User: The surface this nanobody covers is mostly helical, with a loop along one edge, and belongs to a DUF1572 domain-containing protein from Chengkuizengella.

Target: MGKHYLETVIQNFEGLKSLGERAIIQVDESHINFSENENSNSVSIIVKHLHGNMKSRWEHFLEVDGESSGRNRDSEFEGSIHTKEELFSIWNEGWDFVFNAIHNLEENDLNKIITIRSQPLTVIQAIQRQVSHYSYHVGQIVYLSKLLSSSWDSLSIPKGKSKEFNKRMMNKNT

Starting nanobody: QVQLQESGGGLVQAGGSLRLSCAASGSSIEGDLVGWYRQAPGKQREFVAISWHGKTIYAGSVKGRFTISRDNAKNTVYLQMNSLEPEDTAVYYCNVDSDFRFYWGQGTQVTVSA

Backbone model:
């Protein structure tokens, strides 16, 4: 059960990273810092927030509090990312903290207790907290990217691709 | 299930060129997000180039020098690397994001000498 749980979590995080990448690659570079008003976050700000959270929660995951004393939440919402290249670098670095930590977990780690802001939770609870947190931020990124893109390709694999794949595997002469 | 095999790495002098290939098998990569990543010794892996539906993003350090492409008929991803510099020395990994699952090659070494 625990090994299957860890595999499922890895797949969830891969799916979230994939959705965000397919959305961000479509947004025009001139719009990555756009926000509708002072109460909304741009795609860039959401990515900075995710990166800060990912580093704080996952770097040294089993060893230190999930809200590290060095984290500056306000700076996650300040400054600008000027290019899509920078945006993708920050995005990838954030996810590397996540995957490096989750790939190093064993079944025996799942019931261990860690803390976030000195509040105890199991490793399972911490993982599920981040699945929920990243899901809604990726949802925000997808929504904004679609709103701000001049053209949009569906993020999921079209049904026709699945049929084409099956046809190739069953009959190589067509 | 996608299986990836990189090739085309090697030793090259600064200013030279290499073309990396990533042959995919097991299923078609048409429509998939594809990319190249690299990892120098003692450093974290970094993205080099990503491509999806004709859109591309390059790391700033390689933009203008490297070109990602694919040939769907050959089920292969390419990285054309021009004007190579010693700081491009790394193991280069091919990545395919197919149906929201990540597939990685084993990597190919690129070494750029002064």
């Amino acid at each position: 059960m625990g090994k299957h749980y860890l595999e499922t979590v890895i797949q969830n995080f891969e799916g979230l990273k994939s959705l965000g990448e397919r959305a961000i690659i479509q947004v025009d570079e001139s719009h990555i810092n756009f926000s509708e008003n002072e109460n909304s976050n741009s795609v860039s700000i959401i990515v900075k927030h995710l990166h800060g959270n990912m580093k704080s929660r996952w770097e040294h995951f089993l060893e230190v509090d999930g809200e590290s004393s060095g984290r500056n939440r306000d700076s996650e919402f300040e400054g600008s990312i000027h290019t899509k290249e920078e945006l993708f670098s920050i995005w990838n670095e954030g996810w590397d903290f996540v995957f490096n930590a989750i790939h190093n977990l064993e079944e025996n780690d799942l019931n261990k207790i860690i803390t976030i802001r000195s509040q105890p939770l199991t490793v399972i609870q911490a993982i599920q907290r981040q699945v929920s947190h990243y899901s809604y931020h990726v949802g925000q990124i997808v929504y904004l990217s679609k709103l701000l893109s001049s053209s949009w390709d569906s993020l999921s694999i079209p049904k026709g691709k699945s049929k084409e794949f099956n046809k190739r595997m069953m009959n190589k002469n067509t | 299930q996608v299986q990836l095999q990189e090739s085309g790495g090697g030793l090259v002098q600064a200013g030279g060129s290499l073309r990396l290939s990533c042959a995919a098998s097991g299923s078609s990569i048409e429509g998939d997000l594809v990319g190249w990543y690299r990892q120098a010794p003692g450093k974290q892996r970094e993205f080099v180039a990503i491509s999806w539906h004709g859109k591309t993003i390059y790391a700033g350090s390689v933009k203008g020098r490297f070109t990602i492409s694919r040939d769907n008929a050959k089920n292969t991803v390419y990285l054309q690397m021009n004007s190579l510099e010693p700081e491009d020395t790394a193991v280069y990994y091919c990545n395919v994001d197919s149906d929201f699952r990540f597939y990685w090659g084993q990597g190919t070494q690129v070494t750029v000498s002064a």

What lies on that surface?

Expert: The target offers a hydrophobic patch at Ile25 and Phe88, with charged residues including Glu14, Lys17, Arg22 and the loop's Asp153. Numbering is sequential along each chain, without an antibody scheme. Every structure and binding outcome here is a computed prediction, not a measurement.

User: What do the nanobody substitutions I29W, I57M, A59K and F100T do to complex formation?

Expert: It is predicted to be strongly disfavoured. In CDR3, Phe100 lies against the target's Ser18, Leu19, Arg22 and Ser156, whereas threonine only grazes Met169, and the pose shifts. In CDR2, Met57 keeps isoleucine's partners, while Lys59 and CDR1's Trp29 make no lasting contact. Losing the ring is a plausible cause, though not isolated. The start remains the working design.

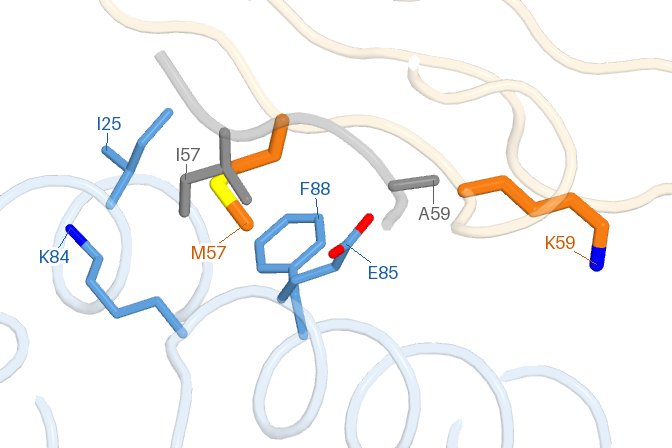
I57M and A59K near the target's Ile25 and Phe88, with old side chains gray, new ones orange and target residues blue. Here and below, any dashes link polar atoms that lie close in one sampled model; the description keeps to bonds found in a majority of the models.

User: Is a variant with S28K, D32S, I57Y and R101K likely to gain or lose affinity?

Expert: It is predicted to lose affinity and is dropped. Tyr57 hydrogen-bonds to the target's Lys84 but leaves Glu85. In CDR3, the shorter Lys101 gives up arginine's hydrogen bond to the target's Gln11, which may contribute. CDR1 positions 28 and 32 stay out of contact.

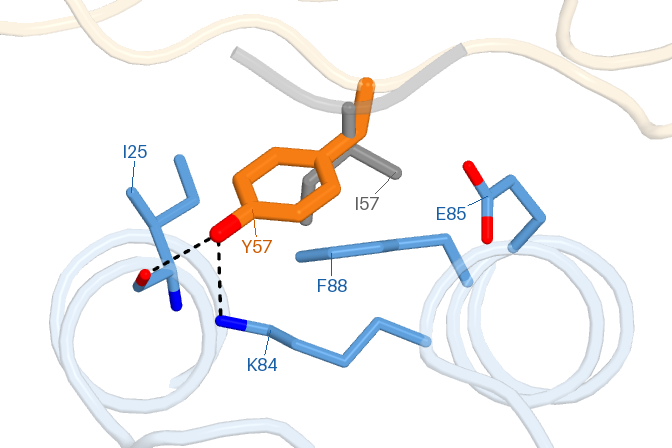
I57Y beside the target's Ile25, Lys84, Glu85 and Phe88.

User: How does G31D with H53K compare with the working design?

Expert: It matches it closely in predicted affinity and is not kept. In CDR2, Lys53 still touches the target's Asp153 but lacks histidine's hydrogen bond to it. Position 31, in CDR1, has no stable partner either way.

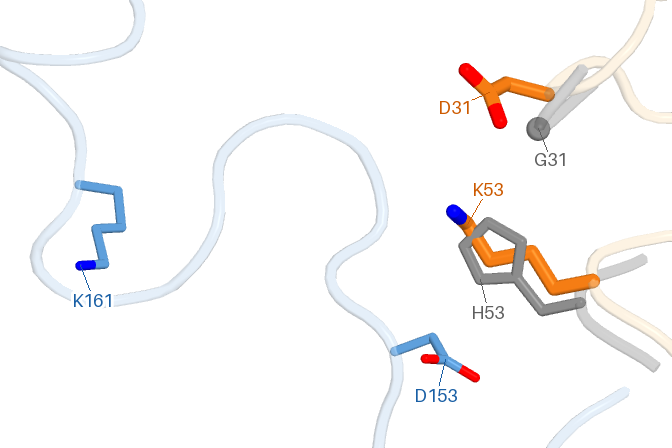
H53K and G31D with the target's Asp153 and Lys161.

User: Is the S27T, L33Y variant predicted to bind more strongly?

Expert: No, it is predicted to bind more weakly and is set aside. In CDR1, Leu33 only brushes the target's Glu21 and Arg22; tyrosine presses against both and hydrogen-bonds to Glu21. Thr27 grazes the target's Lys172. Some CDR3 contacts rearrange, so the bulkier ring may disturb its neighbours.

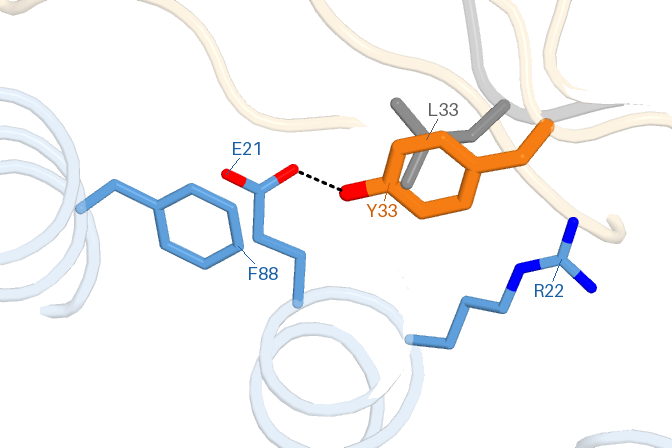
L33Y beside the target's Glu21, Arg22 and Phe88.

User: How would you describe the impact of S27G and F102M?

Expert: Negligible, by prediction, so neither stays. In CDR3, Phe102 rests against the target's Glu14, Lys17 and Phe99. Methionine keeps the first two, suggesting that a flexible hydrophobic chain can cover their aliphatic stems too. Position 27 has no partner before or after.

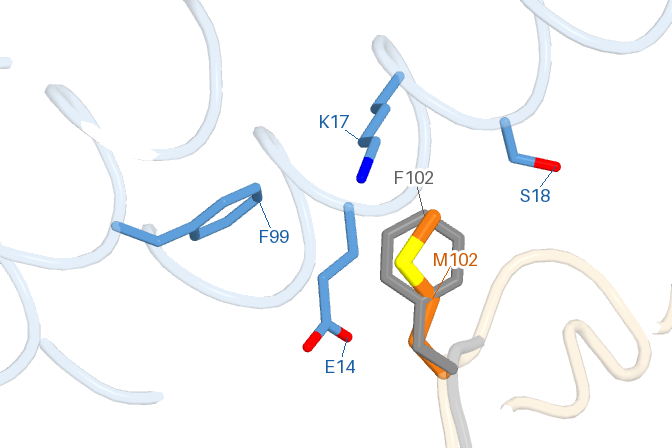
F102M among the target's Glu14, Lys17, Ser18 and Phe99.

User: Does S28L with H53K improve binding, or is it a liability?

Expert: It improves predicted binding and becomes the working design. Lys53 stays against the target's Asp153, trading histidine's hydrogen bond for one to the Ser154 backbone. Leu28, like serine, finds no lasting partner. H53K was neutral alongside G31D, so these contacts do not settle the credit.

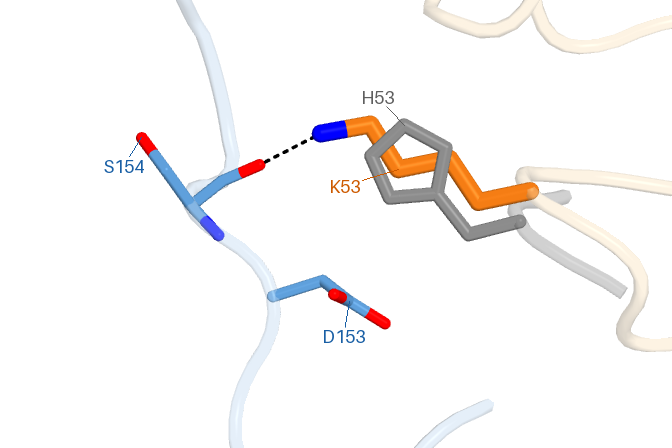
H53K beside the target's Asp153 and Ser154.

User: What do S27R, G31D, S98P and D99G do to complex formation?

Expert: It is predicted to be favoured, and all four carry forward. The pose shifts: Arg27, Asp31 and CDR3's Pro98 now skim the target's Pro158, and Gly99 skims Gly15, Ser18, Arg22 and Ile157. The binder's Phe100 settles against Ile157, while its Asp97 loses a salt bridge to Arg22. Proline restricts a backbone and glycine frees it, so a reshaped CDR3 may be responsible.

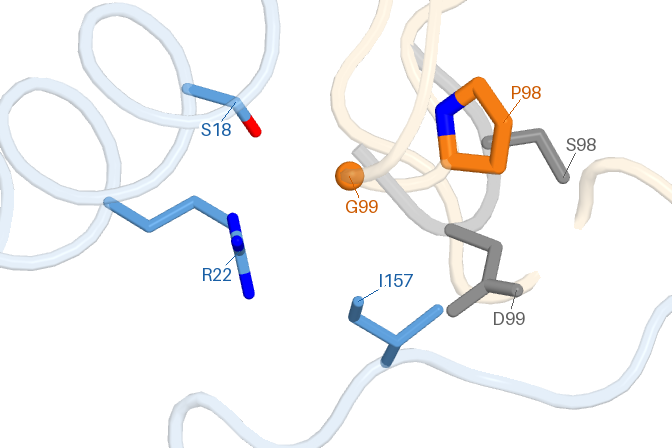
D99G and S98P near the target's Ser18, Arg22 and Ile157, with the old binder laid onto the new pose.

User: Would L33I with F102Y gain or lose affinity?

Expert: It is expected to lose affinity and is not adopted. Ile33 keeps leucine's contact with the target's Arg22 but not Glu21. Tyr102 retains the target's Glu14 and Lys17 but leaves Phe99. Methionine lost that contact without evident cost, so the contacts alone do not explain this result.

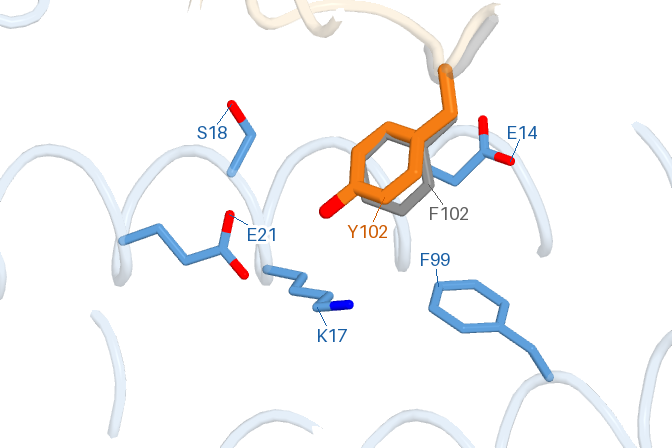
F102Y among the target's Glu14, Lys17, Glu21 and Phe99.

User: How does R27F with G99Y compare with the working design?

Expert: It falls short in predicted affinity and is dropped. Phe27 loses arginine's light touch on the target's Pro158 and Phe165. Tyr99 only grazes the target's Arg22 and Leu155, and the binder's Leu33 parts from Arg22. Neither ring finds a snug site, and glycine may suit this loop better.

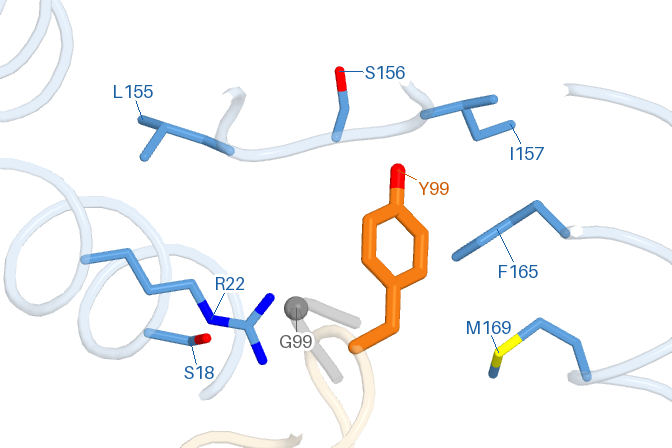
G99Y near the target's Arg22, Leu155 and Ile157.

User: Is the D32S, W52L variant predicted to bind more strongly?

Expert: No, it is predicted to bind far more weakly and is discarded. CDR2's Trp52 spans the target's Arg22, Ile25, Gln26, Asp153 and Leu155; leucine reaches only the first two. The pose shifts, and the binder's Lys55 loses its salt bridge to Asp153. Ser32 merely brushes Arg22. The broad indole probably ties helix and loop together, though it was not changed alone.

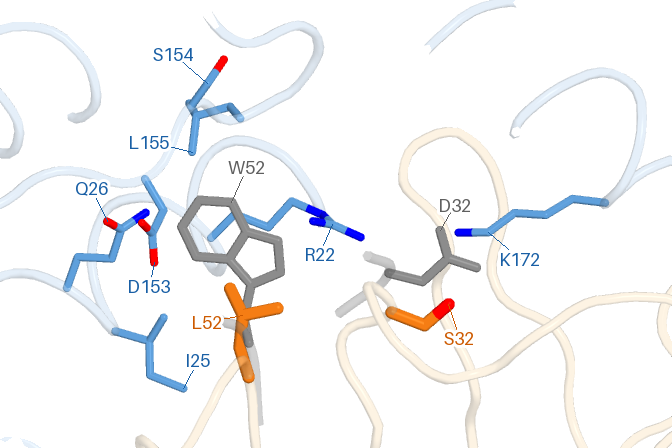
W52L and D32S with the target's Arg22, Ile25, Gln26, Asp153 and Leu155.

User: What is the impact of R27D and F102R?

Expert: Strongly negative in the prediction, so neither is retained. Arg102 forms a salt bridge with the target's Glu21 but leaves Phe99 and brings positive charge close to Lys17, where repulsion may offset the gain. Asp27 loses arginine's light contacts, and the pose shifts.

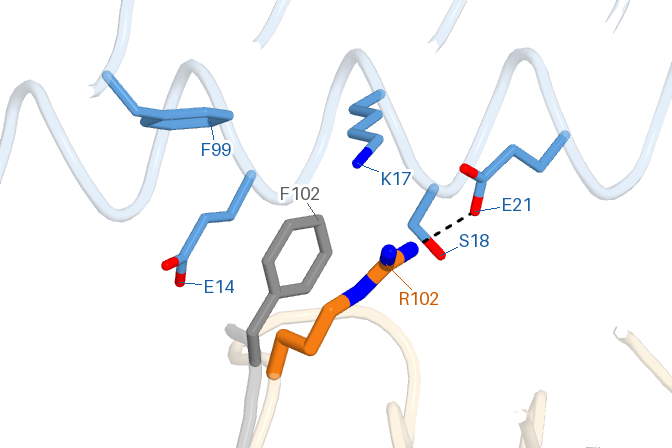
F102R among the target's Glu14, Lys17, Glu21 and Phe99.

User: Does L28S with K55R help binding or hurt it?

Expert: Neither; it is predicted to be neutral, and the working design stands. In the current pose, Leu28 lies against the target's Glu164 and Phe165, which serine abandons. CDR2's Arg55 preserves lysine's salt bridge to the target's Asp153 and adds a hydrogen bond to Gln26. The effects may cancel, or both may be small.

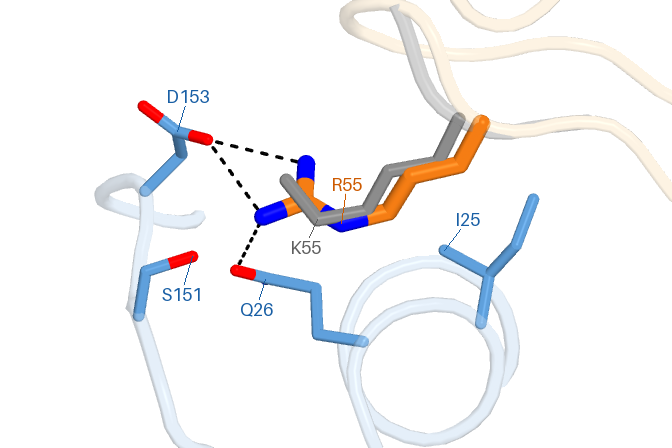
K55R beside the target's Ile25, Gln26 and Asp153.

User: What do G99P and F102A do to complex formation?

Expert: It is predicted to be strongly disfavoured, and both are dropped. Ala102 keeps contact with the target's Glu14 but cannot reach Lys17 or Phe99. Pro99 sits more firmly against the target's Arg22 than glycine does, yet the binder's Asp97 loses its hydrogen bond to Ser18 and its Phe100 leaves Ile157. Lost bulk and a stiffer loop could both contribute.

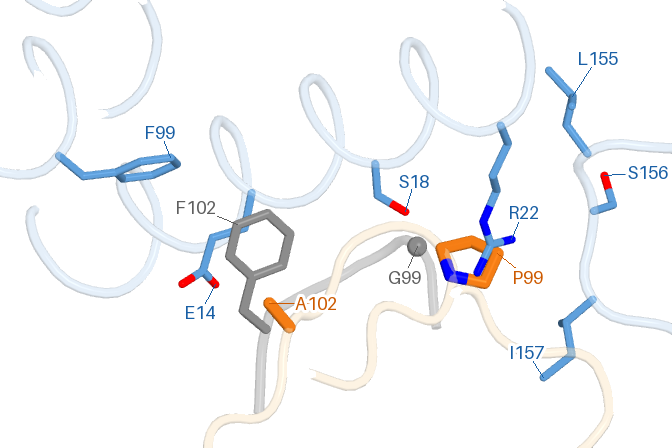
F102A and G99P with the target's Glu14, Arg22, Phe99 and Ile157.

User: Is L33V with T56I likely to gain or lose affinity?

Expert: It is predicted to gain affinity and becomes the working design. Val33 keeps the target's Arg22 and releases Glu21, while CDR2's Ile56 grazes the target's Ile25 as threonine does. Elsewhere, the backbones of the binder's Gly26 and Leu28 gain hydrogen bonds to Ser162 and Lys161, respectively. Ile33 had the same partner as valine, so the benefit may be indirect, through CDR1's placement.

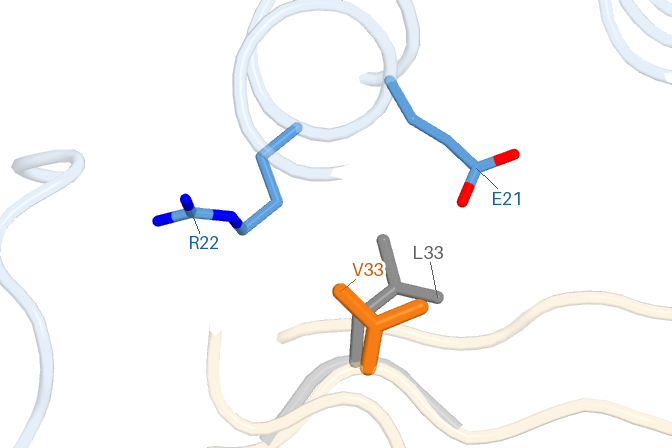
L33V beside the target's Glu21 and Arg22.

User: How does G26D with D32E compare with the working design?

Expert: It falls short in predicted affinity and is not kept. Glu32 forms a salt bridge with the target's Lys172, which Asp26 also touches. However, the hydrogen bonds to the target's Ser162 and Lys161 disappear. Reaching Lys172 may pull CDR1 out of a better position.

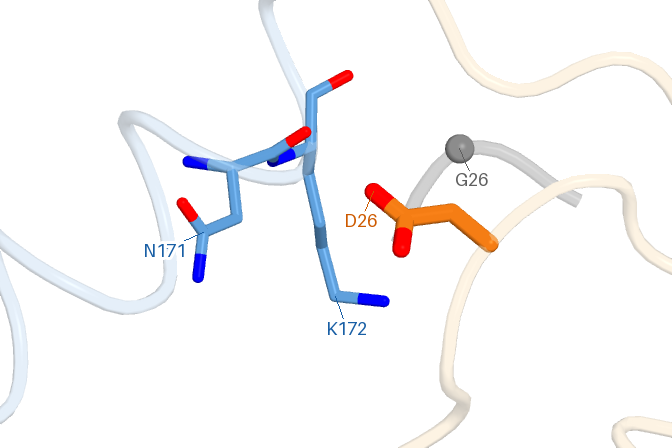
G26D near the target's Asn171 and Lys172, with the old binder laid onto the new pose.

User: Which design is best overall?

Expert: The one carrying S27R, S28L, G31D, L33V, H53K, T56I, S98P and D99G. Its modelled interface is confident, and it is predicted to bind far better than the start.

Final nanobody: QVQLQESGGGLVQAGGSLRLSCAASGRLIEDDVVGWYRQAPGKQREFVAISWKGKIIYAGSVKGRFTISRDNAKNTVYLQMNSLEPEDTAVYYCNVDPGFRFYWGQGTQVTVSA

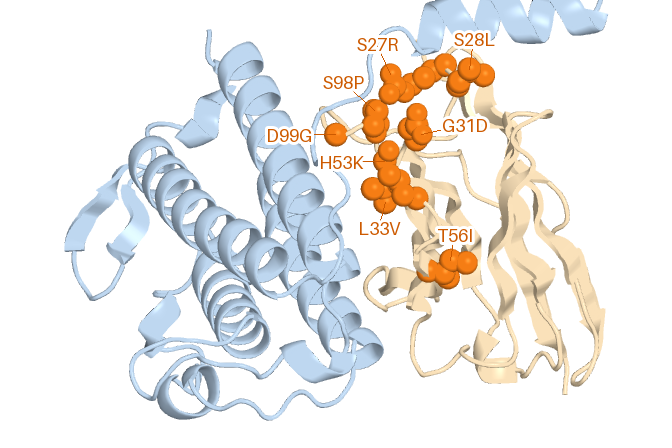
The whole final complex, with the target pale blue, the binder pale orange and side chains that differ from the start as orange spheres.

User: What does this target want from a binder?

Expert: The predictions favour a broad aromatic at binder position 52, bridging the target's Ile25 and Leu155, and lysine or arginine at 55 facing Asp153. The binder's Phe47, Ile50 and Ile57 cover the target's Phe88. CDR3 does best with phenylalanine at 100, a large nonpolar side chain at 102, and proline and glycine at 98 and 99. In CDR1, the favoured design has a compact valine at 33, Gly26 and Leu28 bonding through their backbones, and Glu30 and Asp31 pairing with the target's Lys161.

Because substitutions came in groups, the cautions are inferences: avoid shrinking binder positions 52 or 100, putting alanine, arginine or tyrosine at 102, enlarging 33 or 99, or trading CDR1's backbone bonds for a salt bridge to the target's Lys172.